The target is thioredoxin from Methanomicrobiales.

Target sequence: MAVKVISFYQEGCMGCEEQTPILREAEKDLGIKIEEIDAVKNPEYIKKYNLRVTPTTIVFDGDEVRERMEGLVHREDLEAAIRRHLTEPLPR

Starting minibinder: PSEKEFEEAHEDVDWDKMENFMPLMPSLFGDEELEKAYEKLMKESKSPKEGMKAFFKELKKFKKKDPKKYKKILKEIIKVLKNFSKKKNQ

Backbone model:
């Protein structure tokens, strides 16, 4: 099973604008990819993941939600949440 | 952004598709009072269409108080309404 991280956002959302550079830092630190999905352009995900605020960042293991972070998440907390579900060290 | 642009976009929305998005709209405001006003008006209104129009009336009160915030939020609302246009969501 592979860890997947998706951050749902909206254009013009201030918290989302602040979240993006933090996601990029986490990608570099962990050697992973964090997908960003525009909730307005992909509204089917709103009901599927019960999105109530943007940004919302979800850590998946396969099809299962393991972490759900609503609102702006700072780098230390974001990386800790992702690390809890990594099964092997990522290449850097 | 203008009141006319809001009215035109508002009338062209596919409200069935827009309804699932309505809870996320306040994330665009950056203002706790407007977020609470939106939630109250959506809860009190008989439809999302009426709720959004009622919220626009509330937002207009910000025009004199904080015109930059008014313009920013209105621009973002119009952008979302156009994304859920009946023509675009066919």
């Amino acid at each position: 099973m592979a860890v997947k991280v998706i951050s749902f956002y909206q254009e013009g959302c201030m918290g989302c604008e602040e979240q993006t550079p933090i996601l990029r830092e986490a990608e570099k630190d962990l050697g992973i990819k964090i997908e960003e999905i525009d909730a307005v352009k992909n509204p089917e995900y709103i009901k599927k993941y019960n999105l109530r605020v943007t940004p919302t960042t979800i850590v998946f293991d396969g099809d299962e939600v393991r972490e759900r972070m609503e609102g702006l998440v700072h780098r230390e907390d974001l990386e800790a949440a992702i690390r809890r579900h990594l099964t092997e060290p990522l290449p850097r | 952004p203008s009141e006319k642009e809001f009215e035109e976009a508002h009338e062209d929305v596919d409200w069935d598709k827009m309804e699932n998005f309505m809870p996320l709209m306040p994330s665009l405001f950056g203002d706790e009072e407007l977020e609470k006003a939106y939630e109250k008006l959506m809860k009190e209104s008989k439809s999302p269409k009426e709720g959004m129009k009622a919220f626009f009336k509330e937002l207009k009160k910000f025009k004199k108080k904080d015109p930059k915030k008014y313009k920013k939020i209105l621009k973002e609302i119009i952008k979302v309404l156009k994304n859920f246009s009946k023509k675009k969501n066919q």

All structures and binding outcomes described here are computed predictions, not measurements.

Trial 1 makes S27K, K72L, K79N and F84I. With these in place, the binder is predicted to bind worse. Its Ser27 had hydrogen-bonded to the backbone of target Thr54, and its Phe84 had rested against target Pro43. The variant cannot be placed reliably; losing the serine's short-range bond is one possible cause.

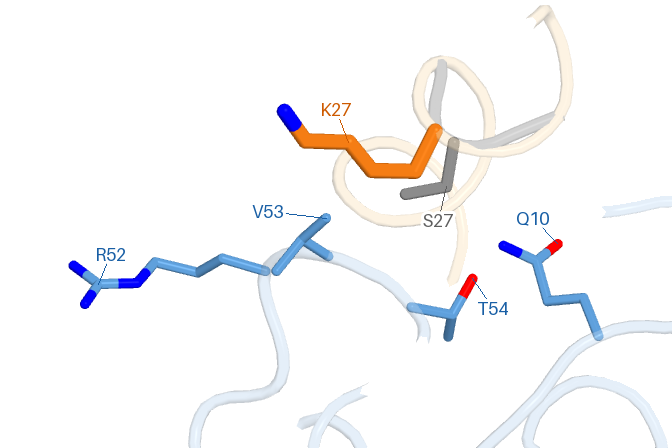
S27K overlaid on the parent's pose near target Arg52, Val53 and Thr54, with the old side chain gray, the new one orange and target residues blue. Here and below, any dashes link polar atoms that lie close in one sampled model; the discussion ignores those that don't recur across predictions.

In trial 2, when P23Y, S27V, K72H and V80M are applied, modelled binding weakens. No dependable pose emerges. Valine lacks the hydroxyl that binder Ser27 offers target Thr54, and tyrosine adds bulk near target Arg52, but neither effect is isolated.

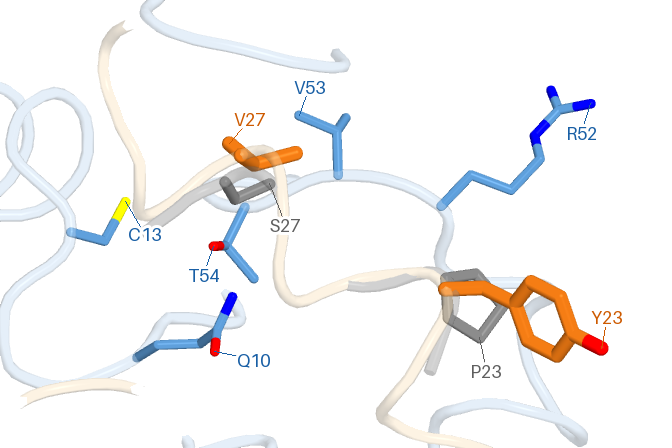
S27V and P23Y overlaid on the parent's pose near target Arg52, Val53 and Thr54.

With L28N and E76N in trial 3, the binder's predicted hold loosens. Binder Leu28 had nestled against target Gln10 and Cys13, while binder Glu76 only grazed the surface. The new placement is uncertain, but replacing the nonpolar leucine with an amide seems the likelier cost.

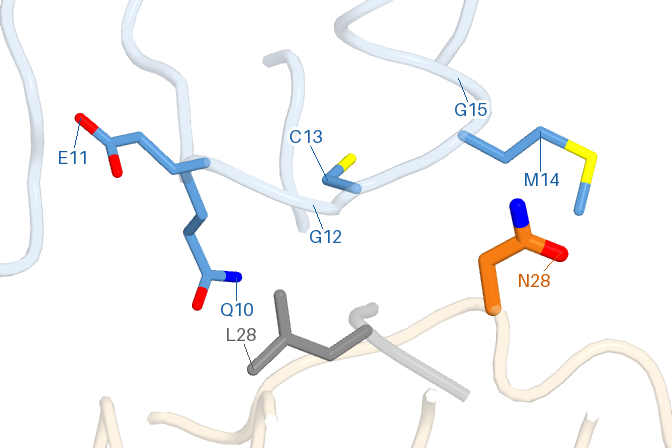
L28N overlaid on the parent's pose beside target Gln10 through Gly15.

Trial 4 tries L24H and N83M: predicted binding deteriorates versus the parent sequence. Binder Leu24 had filled a site lined by target Ile46, Leu51, Arg52, Val53 and Thr54, which a polar ring probably suits poorly. Methionine also cannot reproduce binder Asn83's hydrogen bond to the backbone of target Val40. The variant's contacts are unresolved.

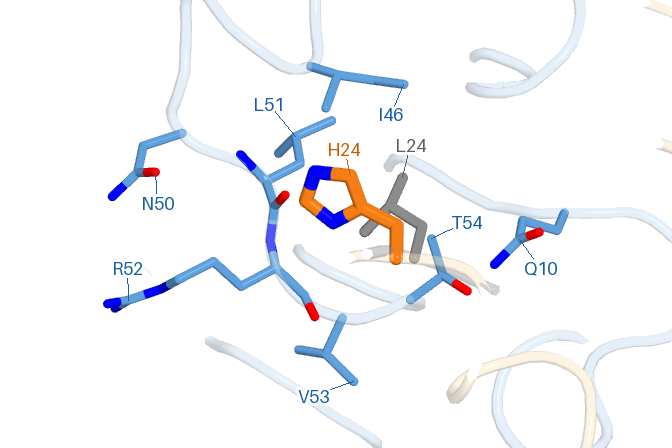
L24H overlaid on the parent's pose among target Ile46, Leu51, Arg52, Val53 and Thr54.

Owing to S27P and N83S in trial 5, the complex is expected to weaken. Proline removes the hydroxyl that bonds to target Thr54 and may distort the binder's second helix, while serine may fall short of target Val40. There is no trustworthy pose to check either idea against.

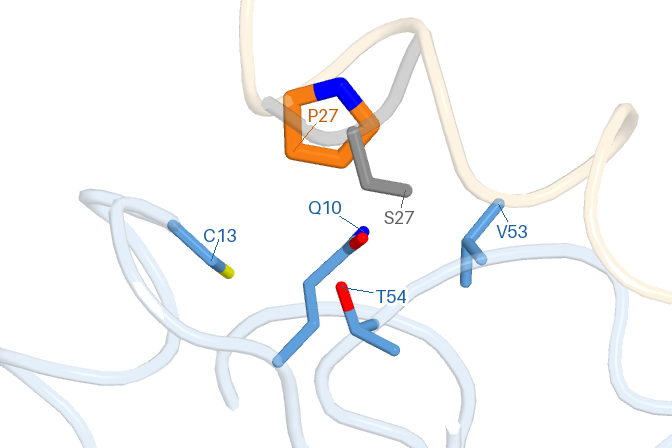
S27P with target Gln10, Cys13, Val53 and Thr54.

Trial 6 makes P48N and K72R. With these in place, the binder is predicted to bind better, and both enter the parent sequence. Binder position 48 makes no lasting contact before or after. Binder Arg72 brushes target Met14 as well as Gly12, while binder Asn83 loses its hydrogen bond to target Val40. These shifts do not clearly explain the gain.

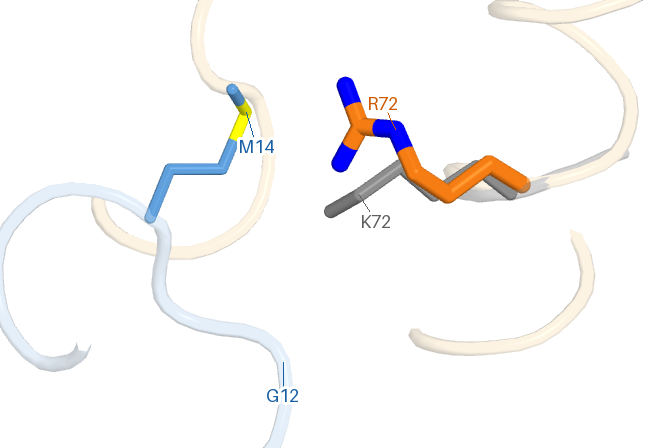
K72R with target Gly12 and Met14.

In trial 7, when L24V and F84H are applied, binding is expected to weaken. Binder Val24 keeps leucine's neighbors and its backbone hydrogen bond to target Gln10, and binder position 84 skims target Val40 either way. Binder Leu28, however, loses its contact with target Gly12. The shorter valine may fill its site less completely.

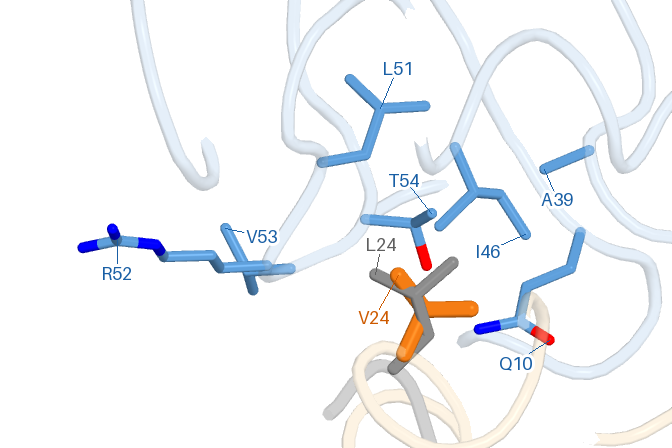
L24V among target Gln10, Ile46, Leu51, Val53 and Thr54.

With P23F, S27D, L28D and G30D in trial 8, the predicted hold loosens sharply. No convincing placement remains. Binder Ser27 and Leu28 had lain against target Thr54 and the target's Gln10 to Cys13 loop, respectively. Aspartates there would probably have to shed water without finding a compensating charge.

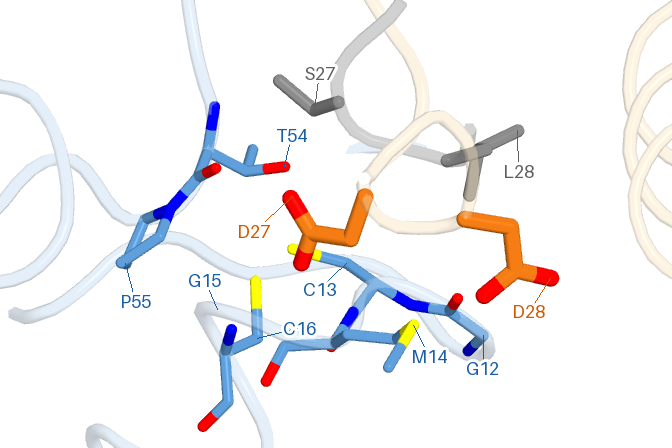
S27D and L28D overlaid on the parent's pose near target Gly12, Cys13 and Thr54.

Trial 9 tries F21V and K57E: predicted binding improves over the parent sequence, and both are carried forward. Binder Val21 keeps the ring's contacts with target Val40 and Ile46 but gives up target Gln10, while binder position 57 stays off the interface. A smaller hydrophobe may let the helix settle better, though the charge reversal could also contribute.

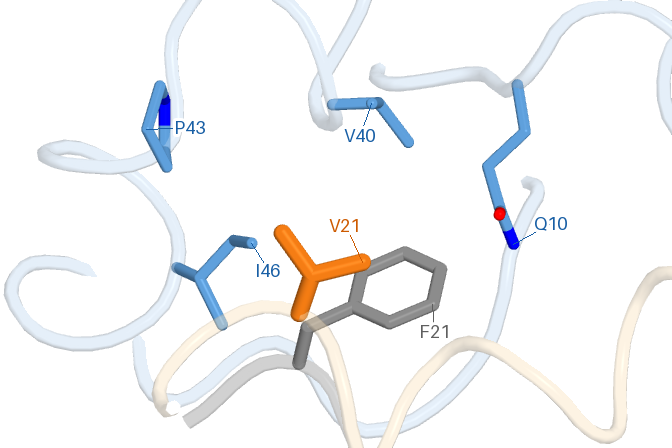
F21V with target Gln10, Val40, Pro43 and Ile46.

Owing to R72L, E76R, K79Q and F84D in trial 10, the modelled complex weakens greatly. Binder positions 72 and 84 let go of target Met14 and Val40, respectively, and binder Lys79's salt bridge to target Glu11 becomes an ordinary hydrogen bond. Binder Arg76 gains a hydrogen bond to the backbone of target Gly12, but binder Leu28 loses touch with that glycine. Together the losses appear to outweigh the new bond.

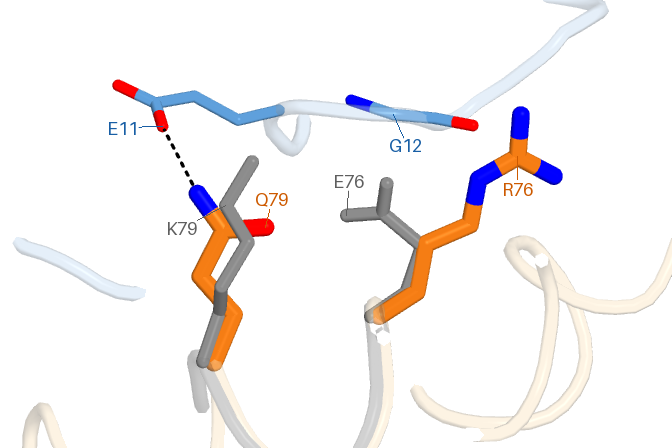
E76R and K79Q with target Glu11 and Gly12.

Trial 11 makes N83H alone. With it in place, the binder is predicted to bind better, and the substitution is kept. Asparagine had leaned on target Val40, whereas histidine also reaches target Lys41. The ring's broader face plausibly covers more of this loop.

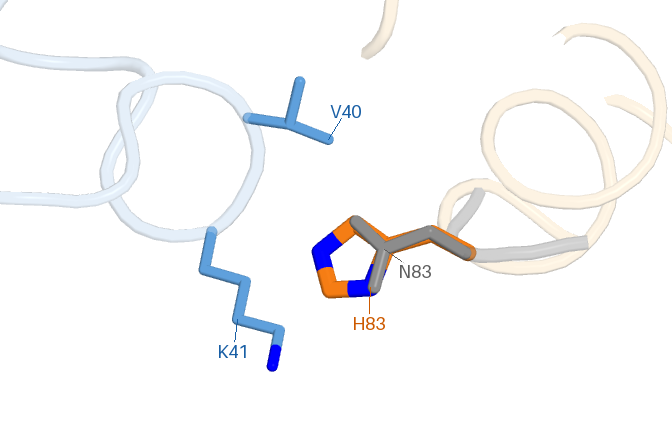
N83H with target Val40 and Lys41.

In trial 12, when E76W and V80F are applied, computed binding weakens severely. Binder Trp76 spreads across target Glu11 and Gly12, and binder Phe80 meets target Gln10 and Val40, yet binder His83 loses both of its partners. The large rings may prop the fifth helix away from the target, so added contacts need not mean a better fit.

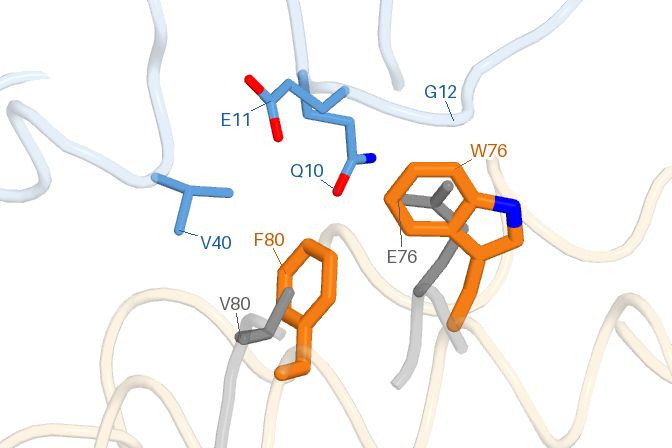
E76W and V80F with target Gln10, Glu11, Gly12 and Val40.

With P23D, L24A, S27N and L28M in trial 13, the predicted hold loosens greatly. The binder has no well-defined position. Alanine would leave much of the site by target Ile46 and Leu51 empty, although the side chains facing target Thr54 and Cys13 change too and may share the blame.

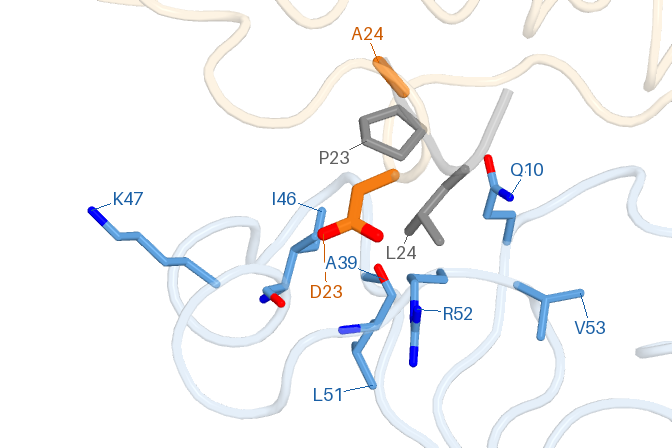
L24A and P23D overlaid on the parent's pose near target Ile46, Leu51 and Arg52.

Trial 14 tries E33K: predicted binding holds about steady, and the parent sequence stays. Neither side chain at this position in the binder's third helix engages the target consistently, which probably explains why reversing the charge matters little.

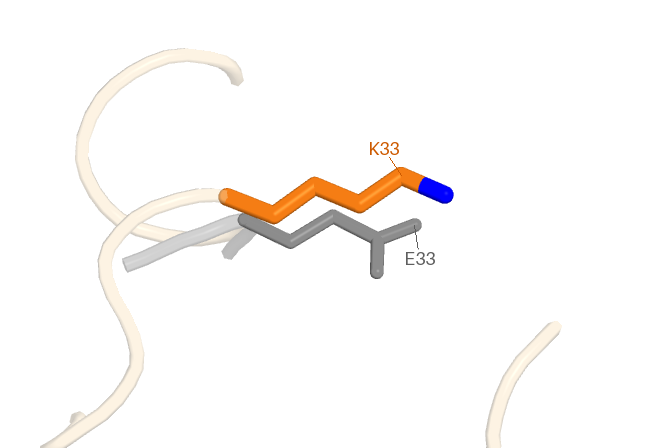
E33K, with no target residue close enough to be drawn.

With V21L and E76N in trial 15, the modelled complex stays about as strong as before, and neither is adopted. Binder Leu21 meets target Val40 and Ile46 just as valine does. Binder Asn76 adds a hydrogen bond to the backbone of target Gly12, without evident benefit in this pairing.

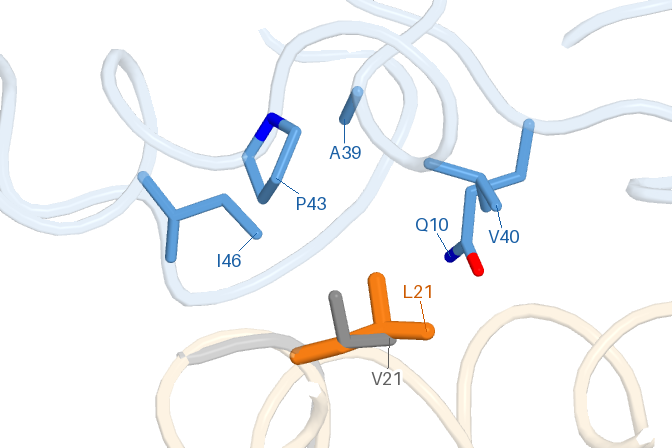
V21L with target Val40, Pro43 and Ile46.

Trial 16 makes N20Y, L28D, E44K and H83K. With these in place, the binder is predicted to bind far worse. Its pose is in doubt, but the changes would put a charge against target Cys13, add bulk at target Ile46 and remove the ring from target Val40 and Lys41. L28D also features in trial 8, making it a reasonable suspect.

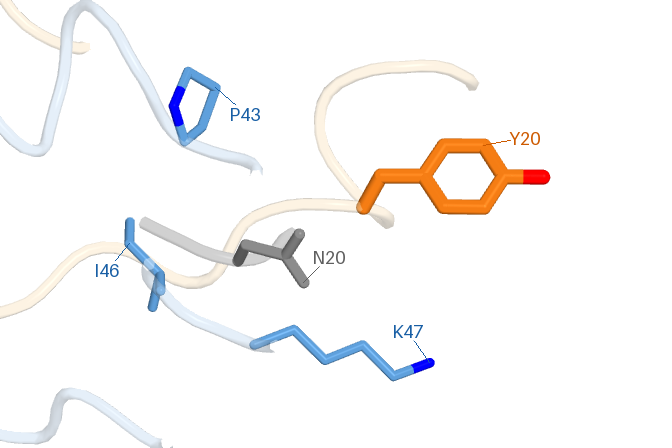
N20Y overlaid on the parent's pose near target Pro43, Ile46 and Lys47.

In trial 17, when L24N and E76R are applied, binding is expected to weaken drastically. No reliable arrangement is found. Asparagine is branched like leucine, but its amide is probably costly to bury against target Ile46, Leu51 and Val53. The arginine near target Gly12 may contribute as well.

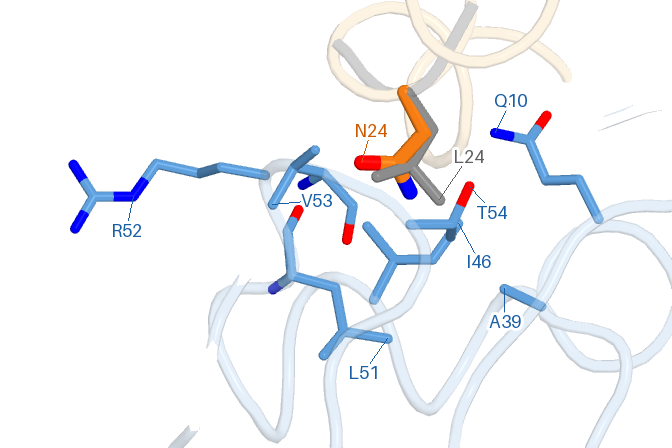
L24N overlaid on the parent's pose among target Ile46, Leu51, Val53 and Thr54.

With H83Y in trial 18, the predicted hold is essentially unchanged, and histidine stays. Tyrosine covers the same target residues, Val40 and Lys41, suggesting that a flat ring matters more here than histidine's particular chemistry.

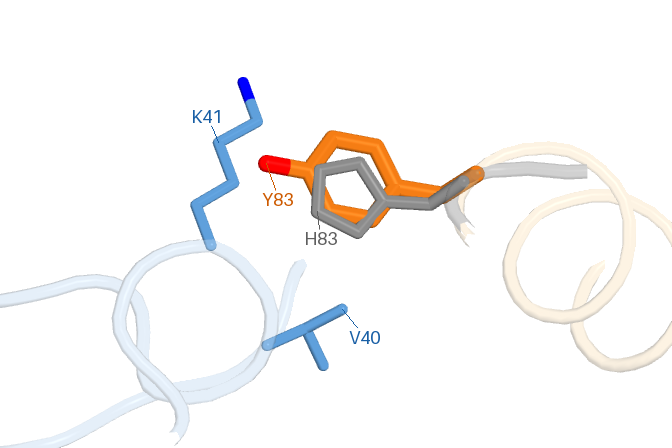
H83Y with target Val40 and Lys41.

Trial 19 tries V13T, N20D, G30D and E76N: predicted binding improves over the parent sequence, and all four are kept. Binder Asp30 reaches target Met14, binder Asn76 hydrogen-bonds to the backbone of target Gly12, and binder Val80 settles against target Val40. Binder Asp20 retains the contact with target Ile46, while binder Thr13 has no steady partner. No substitution can be credited alone, particularly as the same Asn76 bond accompanies a neutral result in trial 15.

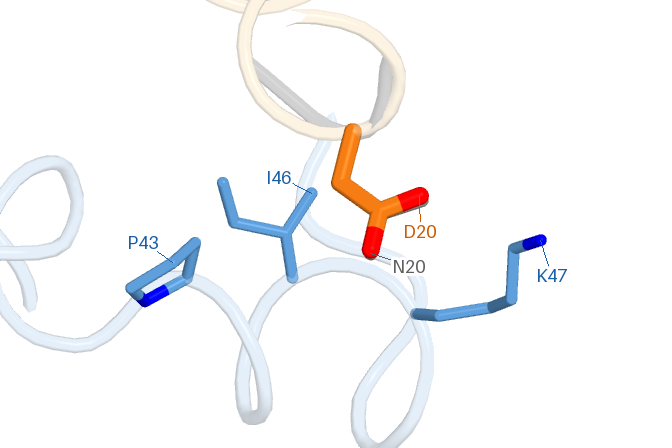
N20D with target Pro43, Ile46 and Lys47.

This design is the best overall and is predicted to bind far better than the start, with a confidently modelled interface. It carries V13T, N20D, F21V, G30D, P48N, K57E, K72R, E76N and N83H.

Final sequence: PSEKEFEEAHEDTDWDKMEDVMPLMPSLFDDEELEKAYEKLMKESKSNKEGMKAFFEELKKFKKKDPKKYKRILKNIIKVLKHFSKKKNQ

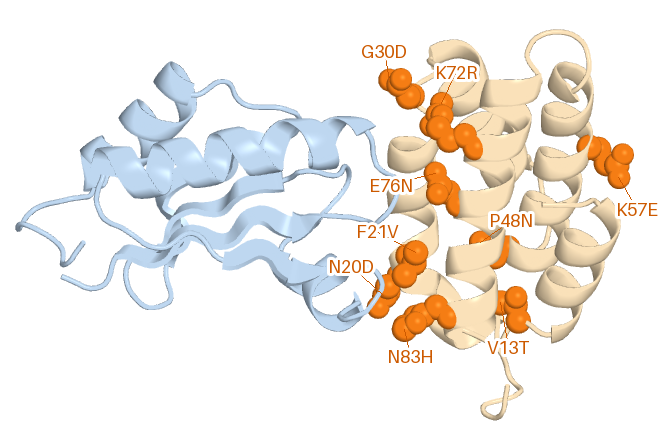
The final complex, with the target pale blue, the binder pale orange and side chains that differ from the start as orange spheres.

The predictions favor a binder anchored by its second helix. Leu24 fills the site formed by target Ile46 and Leu51 through Thr54, while its backbone bonds to target Gln10. Binder Ser27 offers a small hydroxyl to the backbone of target Thr54, and binder Leu28 covers target Gln10, Gly12 and Cys13. Every variant altering one of these three binder residues fares worse, though always alongside other substitutions. Binder position 21 accepts valine or leucine against target Ile46.

Along the binder's fifth helix, they favor Arg72 beside target Met14, Asn76 or Glu76 at target Gly12, a positive Lys79 paired with target Glu11, a ring at position 83 over target Val40 and Lys41, and nonpolar Val80 and Phe84 around target Val40. They argue against shrinking binder Leu24, putting polar or charged groups at binder positions 24 and 28, replacing binder Ser27, crowding binder positions 76 and 80 with large rings together, or stripping several fifth-helix contacts at once.